A tyrosine on a strand of the error-prone repair protein UmuD, from Microvirgula, lay amid the site where the starting nanobody was modelled, with a leucine, prolines and charged residues around it. All structures and outcomes here were computed, and none was measured in an experiment.

The target, possibly one domain of the protein: MPDAPRVAIPLAGVSVRAGLPSPAADFESEQLDLNDYLLRDAPSTIMYRVKGLSMIGCGIDEGDLLVIDRKLEAGHNDIVLAEIPGEGATVKRLYRKGGRVALLPENPDFEPMEFCGEQELLLVGVVTGCIKKFR

The starting nanobody: QVQLVESGGGLVQAGGSLRLSCAASGFNFPINIMYWYRQAPGKEREWVAAIDDDPSDTRYADSVKGRFTISRDNAKNTVYLQMNSLKPEDTAVYYCNVFVFPPGSPARFYWGQGTQVTVSA

The predicted pose of the binder on its target:
């Protein structure tokens, strides 16, 4: 099949009125397909299951599923998946500003990784979403 | 010698406000990012907020968005955390942290000693 079926799911809590919100009106006004919501471009997208704790400060925990766009250009402060020679894949915040490049953890127990230029940095892609399951 | 000194902590009632400060000294080069972290009793230290060298570039943990505001004064190498609508869950030691690219040395973080914030019900 060229395309997966669209699965539209009601989006609760979008009622905006001059009076108080109504839950019934919210369900009638907006629906959301998770693929449309999460994916900028499905062919450029992969999923990555988070390993390690370096990003727990920004709400990315071990075992979370990240939505990674392999074609999106990474900018300063983007969360990225990078390949580190000798260490494997890692999720970090990209510092790219003023001619300086580093990968920054969002966890006090980890140190930054500094690079001499963007050609030393092997970016797999930009993290555009994070999926947590509680059940 | 590099030093980061937090201040402004204390005891406050739920719903109240505090303003934390962290003065960074001993740096002869720019500080690239300034952060606040916190650690509650028996828990891991967690990130709270970050501000880049451009003071308009700020980020917040979800648990504090809308209640806390980070700011910095680059001329004084000082970072602030305005904490409003405080909850007992905000009780923690708050740590200042900075990221720098020192000349001739690897990029690194420096940490303050922390300041206690206690929010009573």

Numbering runs sequentially along each chain, without an antibody scheme. Every swap was made in the binder, on the best design so far.

## R59V and R108V

The binder's CDR2 Arg59 hydrogen-bonded to target Asn77 and formed a salt bridge with Glu106, despite lying against the like-charged Arg93. Its CDR3 Arg108 only grazed target Pro112. With valine at both positions, computed binding fell sharply, and no reliable pose emerged. Valine cannot make Arg59's polar contacts, a plausible cost.

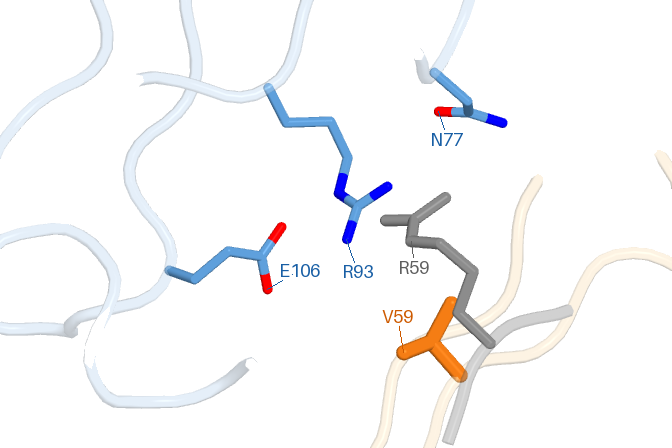
R59V, with the old side chain gray, the new one orange, and target Asn77, Arg93 and Glu106 blue. Only one of the repeated predictions is pictured each time, with dashes for its possible hydrogen bonds; the discussion ignores those that don't recur across predictions.

## D53W and F101I

The binder's Asp53 paired with target Lys97, while Phe101 in CDR3 rested on target Tyr95, Arg100, Ala102 and Glu114. This mutant underperformed in silico and could not be placed with confidence. Losing either the charge pair or the broad ring could explain that.

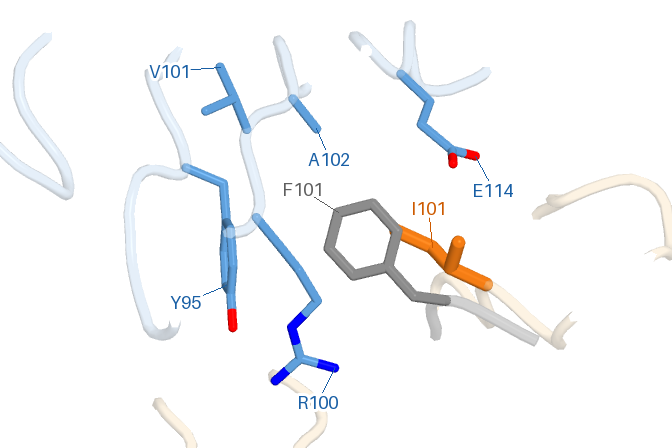
F101I laid onto the earlier pose, near target Tyr95, Arg100, Ala102 and Glu114.

## Y35K and D52S

The binder's Tyr35 brushed target Leu104, and its Asp52 hydrogen-bonded to target His76 and Asn77. Computed binding dropped steeply, leaving the pose uncertain. Serine may be too short for those bonds, and lysine may sit poorly beside a leucine.

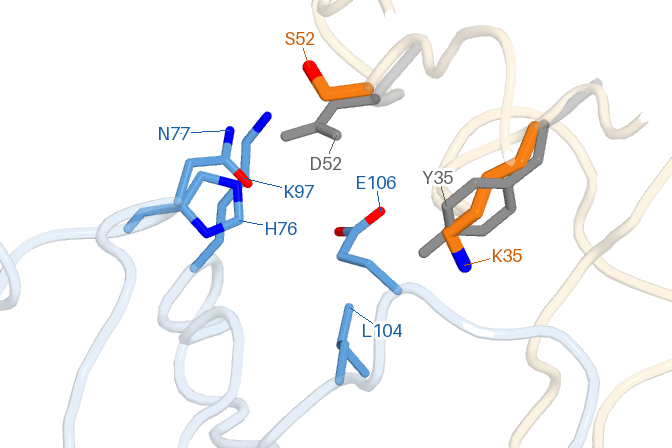
D52S and Y35K laid onto the earlier pose, near target His76, Asn77, Lys97 and Leu104.

## N32L and R59P

Asn32 in the binder's CDR1 lay against target Tyr95 and hydrogen-bonded to it, while Arg59 reached target Asn77, Arg93 and Glu106. Computed binding stayed about level, and the starting design was retained. The pose changed, however, with Leu32 on target Arg96 and Pro59 on target Gly98, so the tie says little about the original contacts.

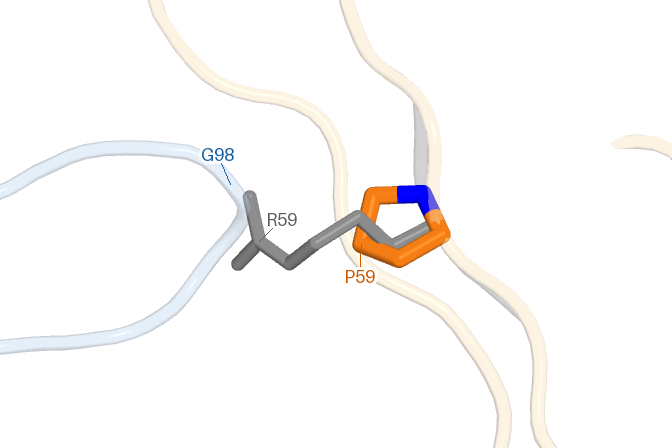
R59P beside target Gly98, with the old binder laid onto the new pose.

## N32Q and R59K

These swaps preserved the amide that met target Tyr95 and the positive charge that met target Glu106. The mutant underperformed in silico, with no dependable pose. Side-chain length and hydrogen-bond geometry may matter as well as chemical class.

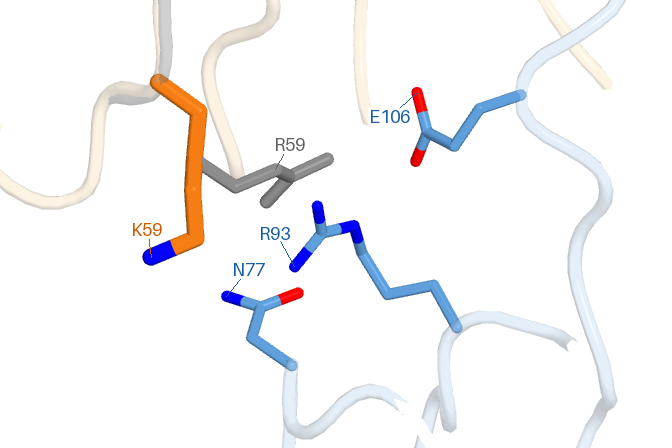
R59K laid onto the earlier pose, near target Asn77, Arg93 and Glu106.

## F99L and F109I

In the binder's CDR3, Phe99 covered target Tyr95, Leu104 and Pro112, and Phe109 lay on target Pro105 and Pro112. Computed binding went down, and the placement was unreliable. Flat rings often nest well against prolines, which these smaller, branched side chains may do less well.

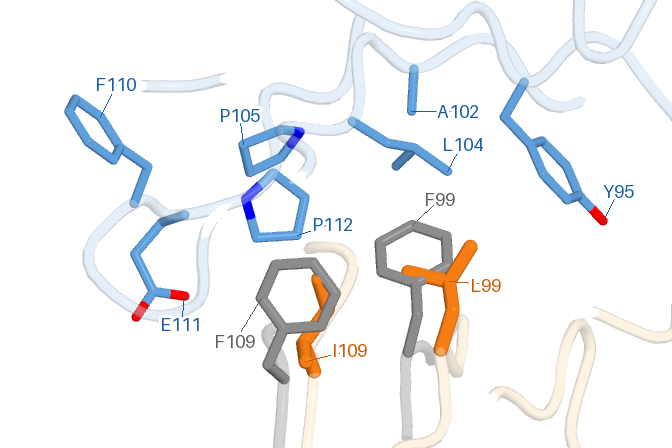
F99L and F109I near target Tyr95, Leu104, Pro105 and Pro112.

## P55E and S105G

The binder's Pro55 in CDR2 had no stable contact, and its Ser105 in CDR3 just skimmed target Glu114. This mutant outperformed the start in silico and became the best design so far. Neither new residue touched the target consistently, and binder Ala107 lost its backbone hydrogen bond to Glu114. The contacts do not explain the gain, though altered loop flexibility might.

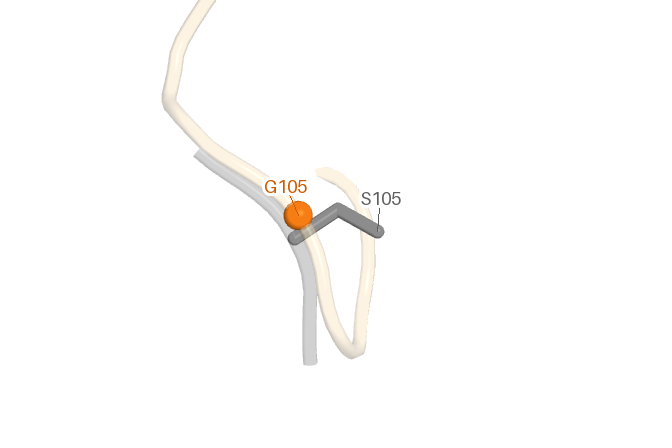
S105G, with no target residue close enough to draw.

## F101W and F109L

The binder's Phe101 sat against target Tyr95, Arg100, Ala102 and Glu114, and its Phe109 against the target prolines. A large fall in computed binding followed, without a credible pose. Tryptophan may have crowded its site, or leucine may have covered too little.

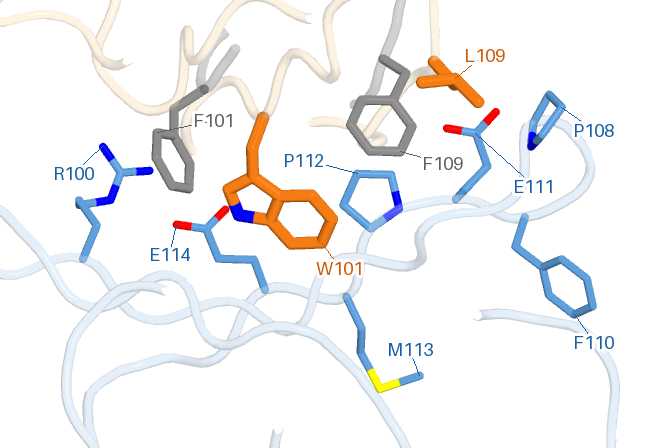
F101W and F109L laid onto the earlier pose, near target Arg100, Pro112 and Glu114.

## D54N and R59E

In the best design so far, binder Asp54 formed a salt bridge with target Lys97, and Arg59 bonded to target Asn77 close to Arg93. The mutant underperformed badly in silico and found no convincing pose. Glutamate might have complemented Arg93, but it could also repel target Glu106, and Asn54 gave up a charge pair.

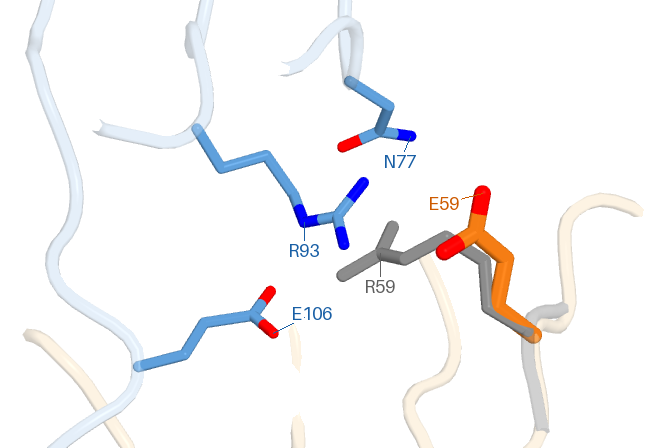
R59E laid onto the earlier pose, near target Asn77, Arg93 and Glu106.

## F99W and R108G

The binder's Phe99 contacted target Tyr95, Leu104 and Pro112, while its Arg108 lightly touched target Glu111 and Pro112. Computed binding went far down, and the pose was unresolved. The larger ring may not fit, or glycine may have loosened CDR3.

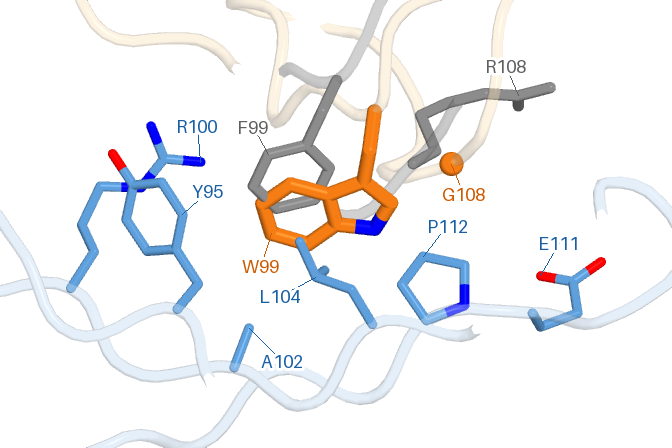
F99W and R108G near target Tyr95, Leu104, Glu111 and Pro112.

## I33H and D57Y

The binder's Ile33 leaned on target Tyr95, and its Asp57 now hydrogen-bonded to target Asn77. In silico, this pair underperformed by a wide margin, giving no trustworthy pose. Possible causes were a polar ring replacing a hydrophobic contact and added bulk beside Asn77.

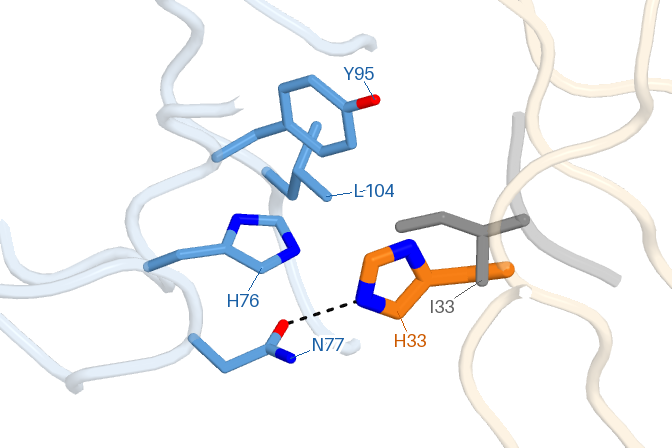
I33H near target His76, Asn77, Tyr95 and Leu104.

## N32P and D52E

The binder's Asn32 still bonded to target Tyr95, and its Asp52 engaged target His76, Asn77 and Lys97. Computed binding went up, and both swaps were carried forward.

Pro32 pressed on Tyr95 without the hydrogen bond, while Glu52 kept the polar contacts and also packed against His76. Binder Arg59 traded its Asn77 hydrogen bond for a salt bridge with target Glu106, and Phe109 gained a backbone hydrogen bond to target Glu111. Binder Phe101 and Ala107 lost their packing on target Ala102 and Glu114, respectively. A stiffer CDR1 or glutamate's longer reach could have helped, but neither swap was tested alone.

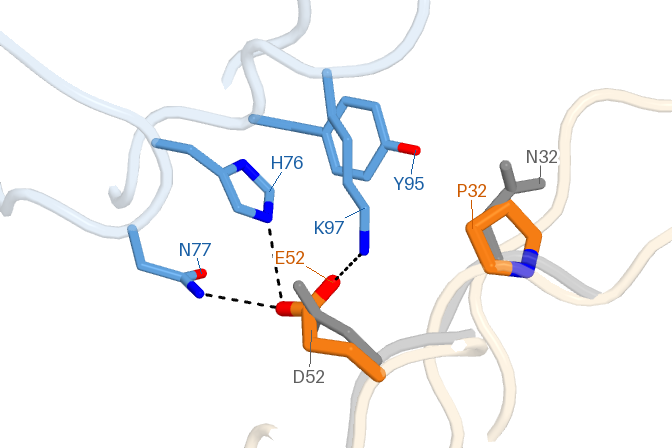
D52E and N32P near target His76, Asn77, Tyr95 and Lys97.

## E52D and F101M

The binder's Glu52 spanned target His76, Asn77 and Lys97, and its Phe101 lay on target Tyr95, Arg100 and Glu114. Computed binding declined steeply. Asp52 kept the hydrogen bonds but lost the His76 packing and the salt bridge, and binder Phe109 lost its bond to target Glu111. Met101 retained the ring's partners and added a backbone hydrogen bond to Arg100. Since aspartate had served in earlier designs, the loss of the ring may well have contributed.

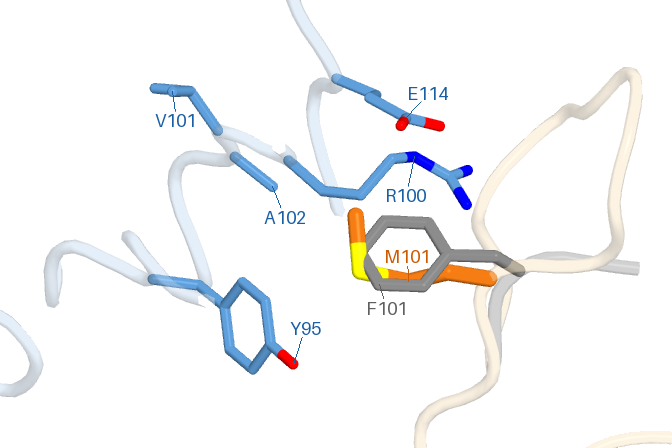
F101M near target Tyr95, Arg100, Ala102 and Glu114.

## I33A and F109N

The binder's Ile33 touched target Tyr95, and its Phe109 covered target Pro105 and Pro112 while bonding through its backbone to Glu111. The mutant heavily underperformed in silico, with its position on the target in doubt. Both swaps removed hydrophobic surface, the likely cost.

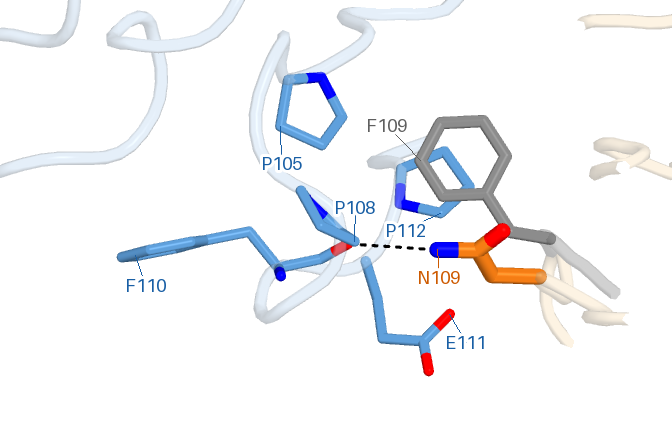
F109N near target Pro105, Glu111 and Pro112.

## E52Y and R108K

The binder's Glu52 held target His76, Asn77 and Lys97, whereas its Arg108 was at the fringe of target Glu111 and Pro112. Computed binding was much lower, and no clear pose formed. The bulky, uncharged tyrosine was the likelier cause, although every mutant that replaced Arg108 fared poorly.

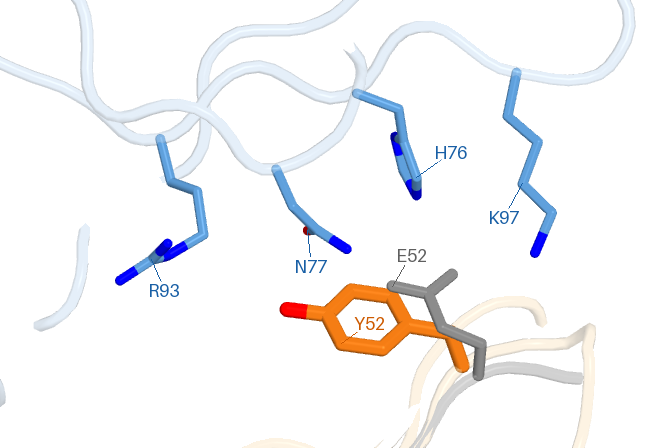
E52Y laid onto the earlier pose, near target His76, Asn77, Arg93 and Lys97.

## E52Q and R59Y

Binder Glu52 and Arg59 formed salt bridges with target Lys97 and Glu106, respectively. Neutralizing both sent computed binding down. Gln52 retained only a hydrogen bond to target His76, and Tyr59 only packing on target Asn77, suggesting that the charge pairs had been useful.

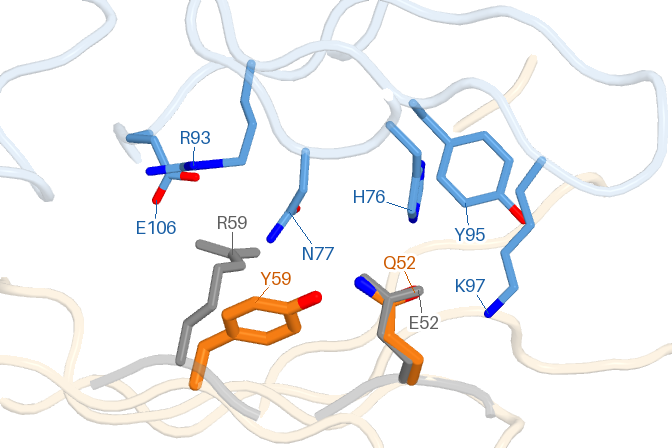
E52Q and R59Y near target His76, Asn77, Lys97 and Glu106.

## P32F and D57I

The binder's Pro32 rested on target Tyr95, and its Asp57 by now scarcely reached target Asn77. This mutant underperformed severely in silico and lacked a reliable pose. Phenylalanine may have been too large, or isoleucine ill suited to a polar edge.

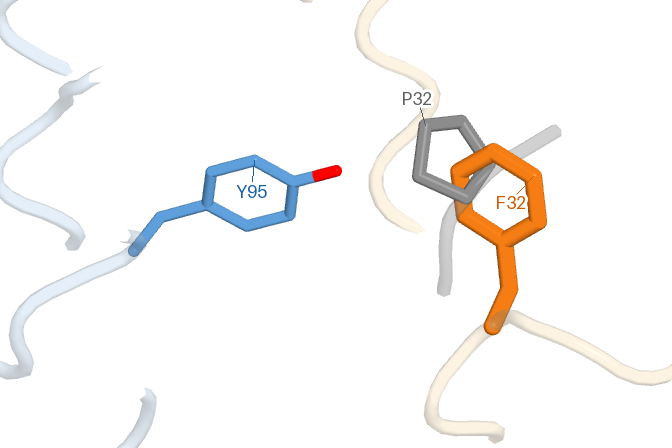
P32F beside target Tyr95.

## I33L and F109L

Binder Ile33 met target Tyr95, and Phe109 met target Pro105, Glu111 and Pro112. Computed binding fell a long way. Leu33 still touched Tyr95, but Leu109 kept only Pro112, losing Pro105 and the backbone bond to Glu111. That points toward position 109 without clearing the other swap.

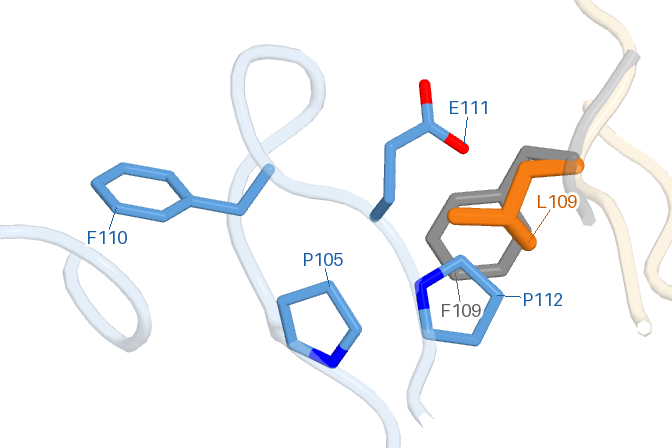
F109L near target Pro105, Glu111 and Pro112.

## What the target wants

The best design overall carried N32P, D52E, P55E and S105G. It far outperformed the start in silico, with a moderately confident predicted interface.

Its sequence: QVQLVESGGGLVQAGGSLRLSCAASGFNFPIPIMYWYRQAPGKEREWVAAIEDDESDTRYADSVKGRFTISRDNAKNTVYLQMNSLKPEDTAVYYCNVFVFPPGGPARFYWGQGTQVTVSA

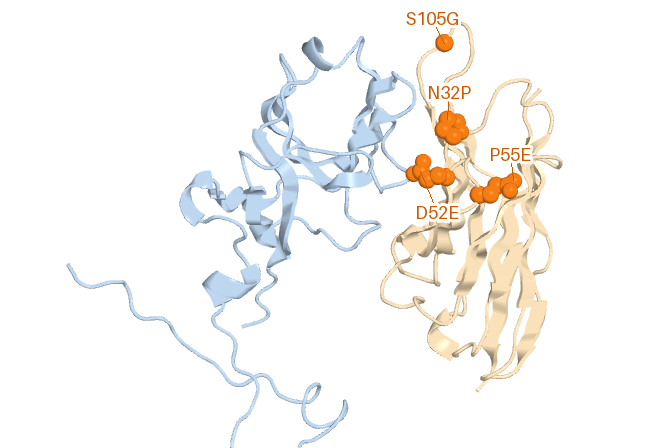
The final complex, with the target pale blue, the binder pale orange and the changed side chains as orange spheres.

The predictions favored hydrophobic cover for target Tyr95, Leu104, Pro105 and Pro112, supplied by compact Pro32 and Ile33 and by phenylalanines at binder positions 99, 101 and 109. The binder's framework extended the interface, with Glu44 on target Ile56, Trp47 backbone-bonded to target Gly57, and Arg45 and Trp111 on target Pro108.

On the polar side, they favored binder Glu52 for target His76, Asn77 and Lys97, Asp53 for Lys97, and Arg59 for target Glu106. Because swaps came in pairs, each preference remains an inference. The predictions argued against shrinking or enlarging the CDR3 phenylalanines, removing those CDR2 charges, and assuming that a lightly touching residue such as binder Arg108 is free to change.